The target is Protein RibT, from Bacilli.

Target sequence: MLIRYKKAFEKIAMGLLSFMPNEKDLKKLQQTMKQYETEDNWQLFLWKEEDIVGLIGAFKTDSTLEVQHISVNPSHRHEGIGKSMVKHLREMHSELEVKPNSDTASFFEKCDEPELCSENREEQ

Starting minibinder: NNKTYREVMKLIFKIIERVSDEEVKRFIQKIKDRVEELGKQGKITEEQLEELLNNLEIYEKVLQQQ

Backbone model:
Amino acid sequence: MLIRYKKAFEKIAMGLLSFMPNEKDLKKLQQTMKQYETEDNWQLFLWKEEDIVGLIGAFKTDSTLEVQHISVNPSHRHEGIGKSMVKHLREMHSELEVKPNSDTASFFEKCDEPELCSENREEQ
Amino acid sequence: NNKTYREVMKLIFKIIERVSDEEVKRFIQKIKDRVEELGKQGKITEEQLEELLNNLEIYEKVLQQQ
Repeated sequence: MLIRYKKAFEKIAMGLLSFMPNEKDLKKLQQTMKQYETEDNWQLFLWKEEDIVGLIGAFKTDSTLEVQHISVNPSHRHEGIGKSMVKHLREMHSELEVKPNSDTASFFEKCDEPELCSENREEQ
Repeated sequence: NNKTYREVMKLIFKIIERVSDEEVKRFIQKIKDRVEELGKQGKITEEQLEELLNNLEIYEKVLQQQ
């Protein structure tokens, strides 16, 4: 389900990233992609079901994995895919603390509370 | 409800994932025209229309930079 980003997925990844408020500008988006492609401590993953429908990206330190980006295709938004991506990332890096940044904090708050993360249209 | 918007966004992502870049370049204006038509027909909201068009503009610009 969670697969490592490859250059072949660039367009889909940029499309998913562009749903985040700070990635609407093409120049910024290209910088973000270059960072994930060229810096080993910046890791990008895609959520693949039949199709690729989600994205989670993080900055890795010695002790933490700080989530910088998390996005789900609007067509699948109510399916708990964001929660699933965070869970799989934690399992993959059980030795690191997976935590949010300021851009992803509200999403994490909802995903750590199962009742709050199920189906939540108030999220916006 | 926004069923039409969700189906259209799903279709756009399937096209981008499965169709060659050359074919996407050829059809992307038709896709934009179809999305505009859905907006005029009231089948999607203005906000949904803007989001779909922004998404398509990103793909169009990325493809132009080959």

All structures and binding outcomes here are computed predictions, not laboratory measurements.

Q: Do M9L, Y59V and Q65A make a better or worse binder than the reference, for now the starting design?

A: A far worse one, by prediction. Binder M9, in helix 1, rests on target F19 and P74. In helix 3, Y59 lies against target K11 and G15, and Q65 hydrogen-bonds to target Q30. Shorter side chains may not reach these partners, but the variant has no reliable pose to check.

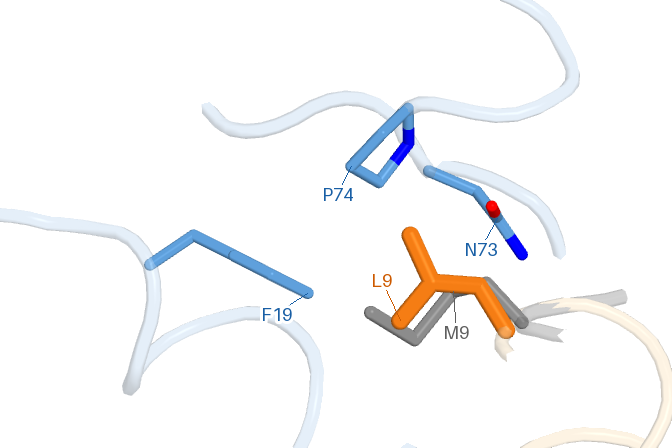
M9L near target F19, N73 and P74, with the old side chain gray, the new one orange and target residues blue. Dashes in these pictures mark polar contacts in a single prediction; the text follows the consensus of the predictions, so the two can differ.

Q: What happens to binding when the binder carries R18Y?

A: It is predicted to stay about level. This helix 1 position trades a salt bridge with target D51 for hydrogen bonds to D51 and the target's E50 backbone, apparently an even exchange. The reference stands.

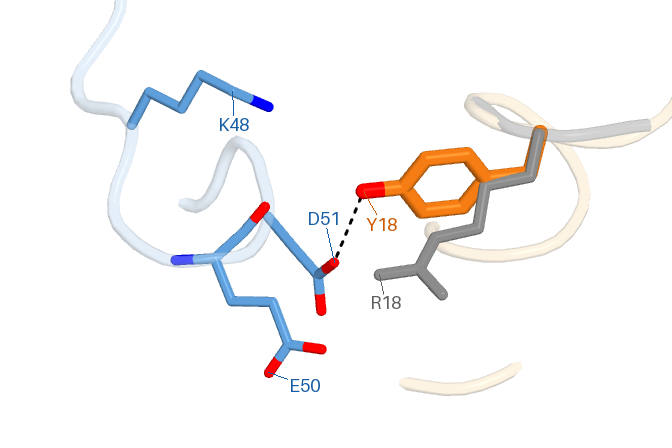
R18Y near target K48, E50 and D51.

Q: Does F13Y help or hurt?

A: It hurts predicted binding. Binder F13, in helix 1, nestles among target I12, G15, L16, F19 and N73. An added hydroxyl may be hard to fit in this largely nonpolar spot, though the new pose is too uncertain to show it.

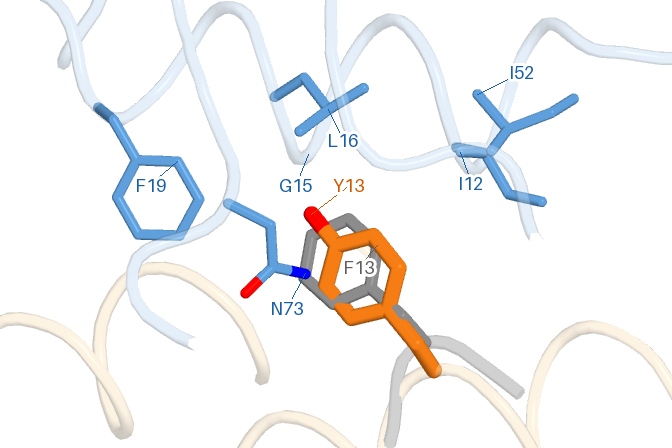
F13Y among target I12, G15, L16, F19 and N73.

Q: How does binding shift, if at all, with K10R, I16V and R18F?

A: Predicted binding barely shifts. In helix 1, R10 still touches target S75 and H76 and adds a salt bridge to target D51, while F18 gives up that position's bridge and simply leans on D51. These effects may cancel. V16 touches target K11 and I12, as isoleucine does. None is kept.

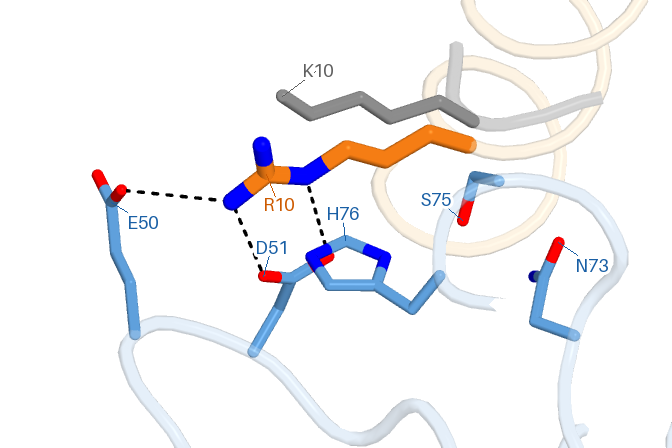
K10R near target D51, S75 and H76.

Q: Does the N54Y variant retain, exceed or fall short of the reference's binding?

A: It is predicted to exceed it by far. Binder N54, in helix 3, only grazes target K24. Tyrosine lies against target S18, K24 and L26 and hydrogen-bonds to the target backbone at E23, D25 and L26. Its long ring probably bridges a gap and anchors this loop, outweighing the hydrogen bonds lost by binder R6 and Q65. This becomes the reference.

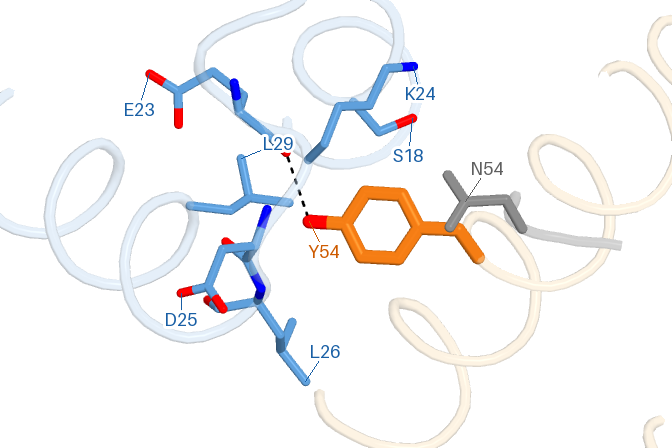
N54Y near target S18, E23, K24, D25 and L26.

Q: Is the combination D21H, Y54S and Y59T deleterious to binding?

A: Yes, severely so in the prediction. Binder D21, in helix 2, loses its salt bridge to target K11, and neither S54 nor T59 holds a lasting contact. Removing both tyrosine rings probably costs much of the grip, though the changes cannot be weighed separately.

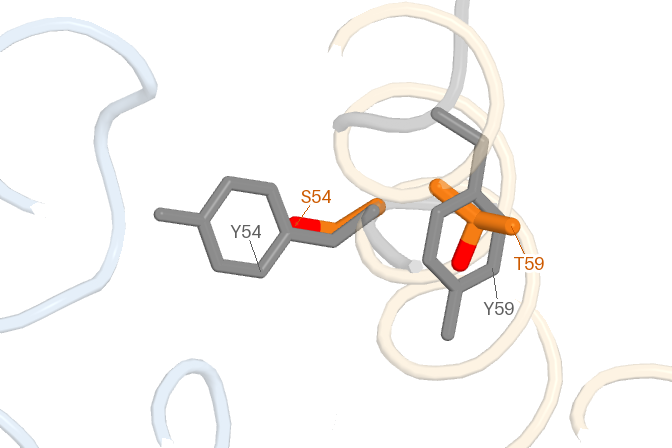
Y54S and Y59T, with the old binder laid onto the new pose and no target residue close enough to draw.

Q: Do R6K, E17Q and K30I make a better or worse binder?

A: A better one, by prediction. In helix 1, binder E17 forms a salt bridge with target K48 but sits near the equally negative target D51. Neutral glutamine drops both attraction and repulsion while keeping a hydrogen bond to the target's I52 backbone, plausibly a net gain. K6 touches target P74 and S75 as arginine does, and position 30, in helix 2, stays off the interface. Credit cannot be divided, and all three enter the reference.

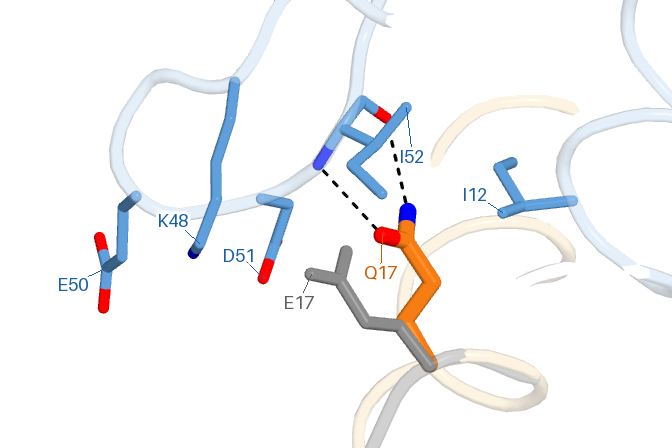
E17Q near target I12, K48, D51 and I52.

Q: What happens to binding with K14R, I16L and I58M?

A: It is expected to deteriorate sharply. In the reference, helix 1's K14 only brushes target D51, I16 meets target K11 and I12, and helix 3's I58 sits on target M14 and L29. Reshaping the two isoleucines may spoil their fit, but with no dependable pose the cause stays open.

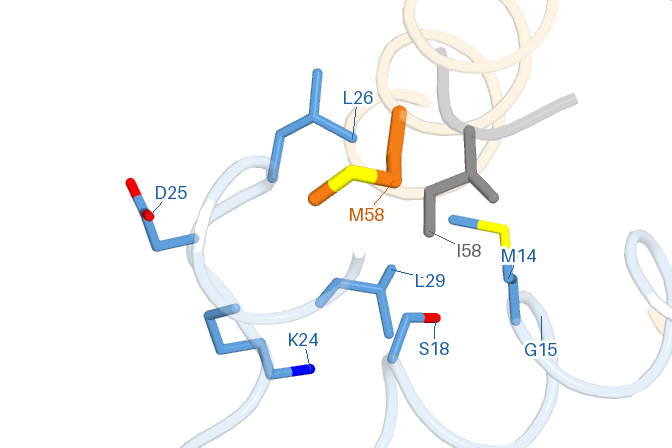
I58M near target M14, L26 and L29.

Q: Do F13M, I16L and Y59F help or hurt?

A: They hurt predicted binding badly. Binder M13 keeps target I12 and F19 and gains G15, but loses L16 and N73. Binder L16 and F59 keep their predecessors' partners. The contacts hardly explain so large a drop.

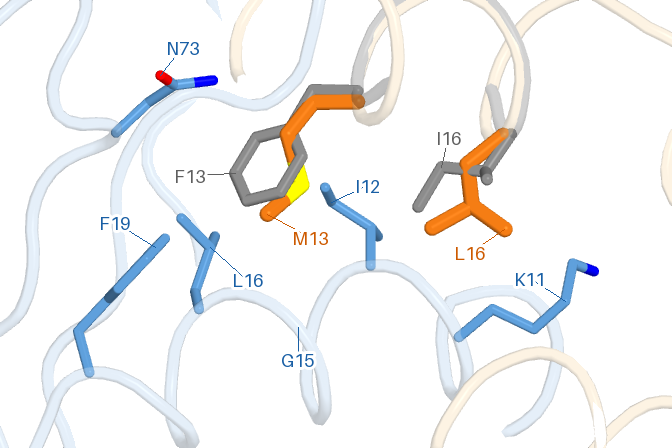
F13M and I16L near target K11, I12, G15, L16, F19 and N73.

Q: How does binding shift with Y5D, F13M and E57D?

A: Far downward, as modelled, with no trustworthy pose. In the reference, helix 1's Y5 covers target P74, F13 occupies its nonpolar site, and helix 3's E57 touches target L26. A short, charged aspartate is probably a poor substitute for a ring against proline. M13 again accompanies a loss, but is never tested alone.

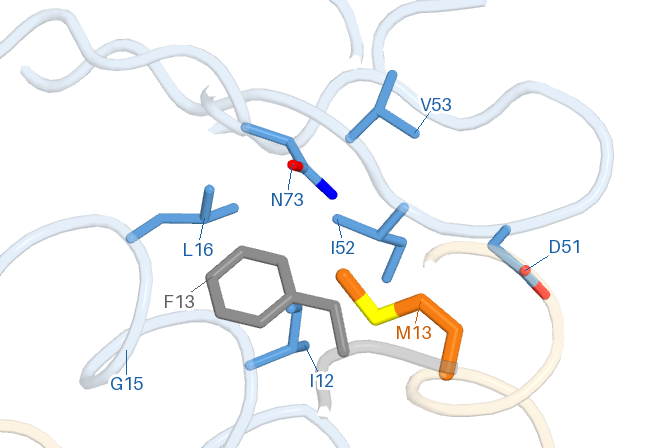
F13M near target I12, G15, L16 and N73, with the variant laid onto the earlier design's pose.

Q: Does the variant with K10N, F13L and I16V retain, exceed or fall short of the reference's binding?

A: It exceeds it in the prediction. Binder N10 still touches target S75 and adds a hydrogen bond to target N73. L13 keeps target I12, F19 and N73, exchanging L16 for G15, and V16 keeps target K11 and I12. Binder K6 now hydrogen-bonds through its backbone to target S75, and binder N55 bonds to the target's G15 backbone. The smaller side chains may together let helix 1 settle more snugly. All three join the reference.

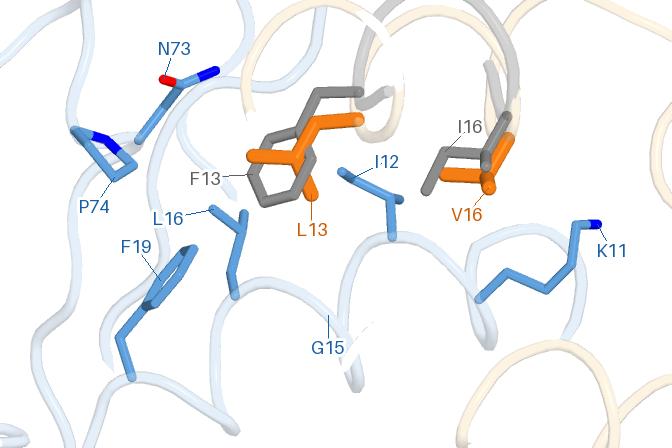
F13L and I16V near target K11, I12, G15, F19 and N73.

Q: Is K6Q deleterious to binding?

A: No, it is predicted to be about neutral. Glutamine touches target P74 and S75, though the backbone hydrogen bond to S75 disappears. A positive charge seems unnecessary here. The reference keeps K6.

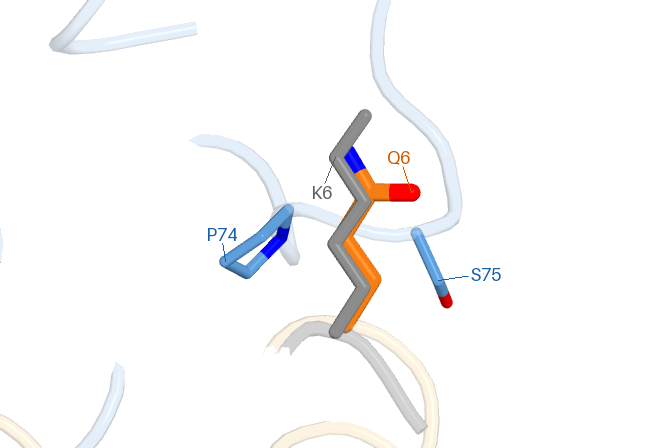
K6Q beside target P74 and S75.

Q: Do Y5L, K14H and I58G make a better or worse binder?

A: A much worse one, by prediction, and its placement is uncertain. Binder K14 has little contact to lose, but Y5L removes the ring from target P74, and I58G removes the side chain from target M14 and L29. Glycine also tends to destabilize helices, so it is a plausible but unproven culprit.

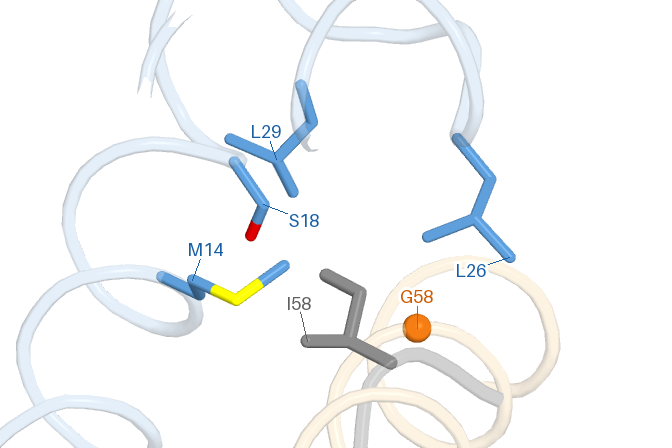
I58G near target M14, L26 and L29, with the variant laid onto the earlier design's pose.

Q: What happens to binding with V24I, E47M and E51G?

A: It is expected to stay roughly level. In helix 2, binder I24 turns a glancing touch on target K11 into a fuller one. In helix 3, position 47 stays clear of the target, and G51 gives up only a faint contact with target K24. These positions seem peripheral, and the reference stands.

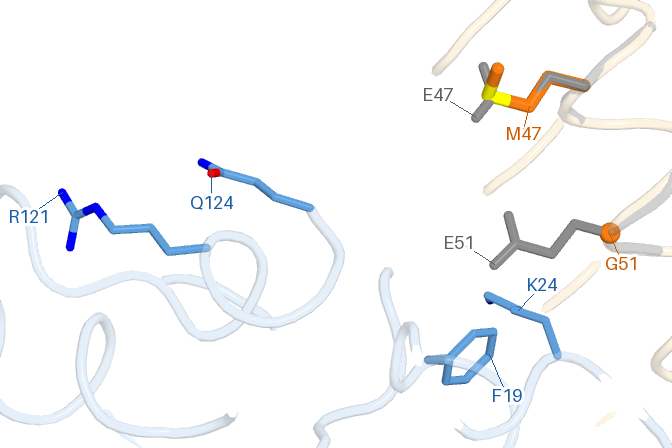
E51G and E47M with target F19, K24, R121 and Q124.

Q: Do V16W, Y54S and K61D help or hurt?

A: They hurt predicted binding greatly. Binder S54 only skims target K24, losing tyrosine's backbone hydrogen bonds, which likely explains much of the fall. Bulky W16 finds no partners beyond target K11 and I12. In helix 3, D61 stays on target L26 and swaps packing against target Q30 for a hydrogen bond.

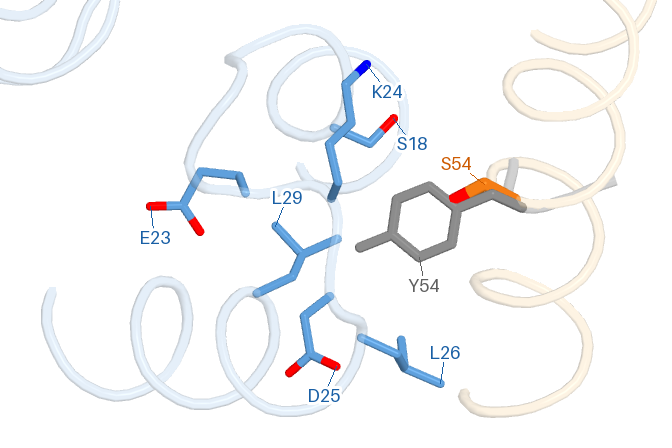
Y54S near target S18, E23, K24, D25 and L26.

Q: How does binding shift with N10I, V16Y and E57L?

A: Steeply downward, as modelled. Binder I10 still touches target S75 but cannot hydrogen-bond to target N73, and L57 stays on target L26. Y16 adds target G15 to its partners, yet its bulk may displace the helices, since the hydrogen bonds from binder K6 to target S75 and binder N55 to target G15 both vanish. No change can be singled out.

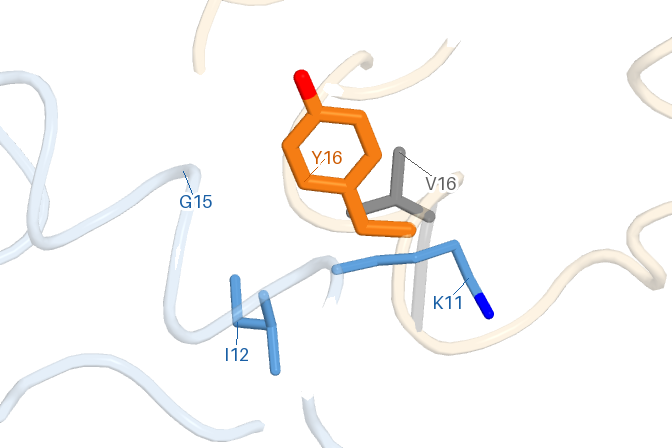
V16Y beside target K11, I12 and G15.

The best design overall carries R6K, K10N, F13L, I16V, E17Q, K30I and N54Y. It is predicted to bind far better than the start, with a confidently modelled interface.

Final sequence: NNKTYKEVMNLILKIVQRVSDEEVKRFIQIIKDRVEELGKQGKITEEQLEELLYNLEIYEKVLQQQ

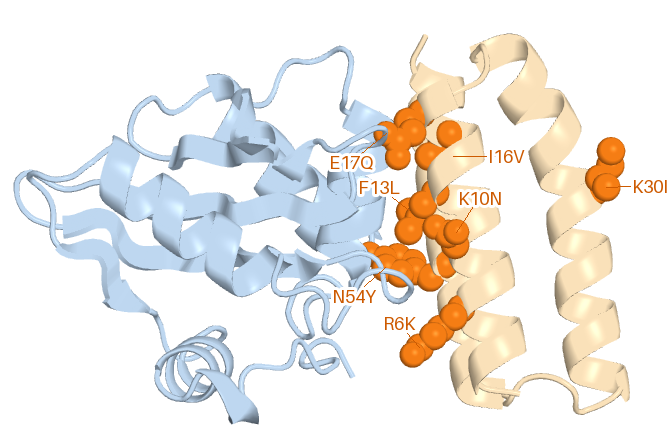
The final complex, with the target pale blue, the binder pale orange and side chains that differ from the start as orange spheres.

The predictions favor a binder that meets RibT with helices 1 and 3. The clearest preference is tyrosine at binder position 54, hydrogen-bonding to the target backbone from E23 to L26. In helix 1, they favor leucine at 13 against target I12 and F19, valine or isoleucine at 16, asparagine at 10 for target N73, and neutral glutamine at 17 beside target D51, though these preferences come from combined changes.

Binder Y5 and M9 on target P74, I58 on target M14 and L29, and Y59 and D21 at target K11 are best kept, since every combination altering them loses predicted binding. Positions 6, 18, 24, 47 and 51 tolerate the changes tried. The predictions argue against tyrosine at 13 and, less directly, against methionine at 13, leucine or aromatic rings at 16, and serine at 54.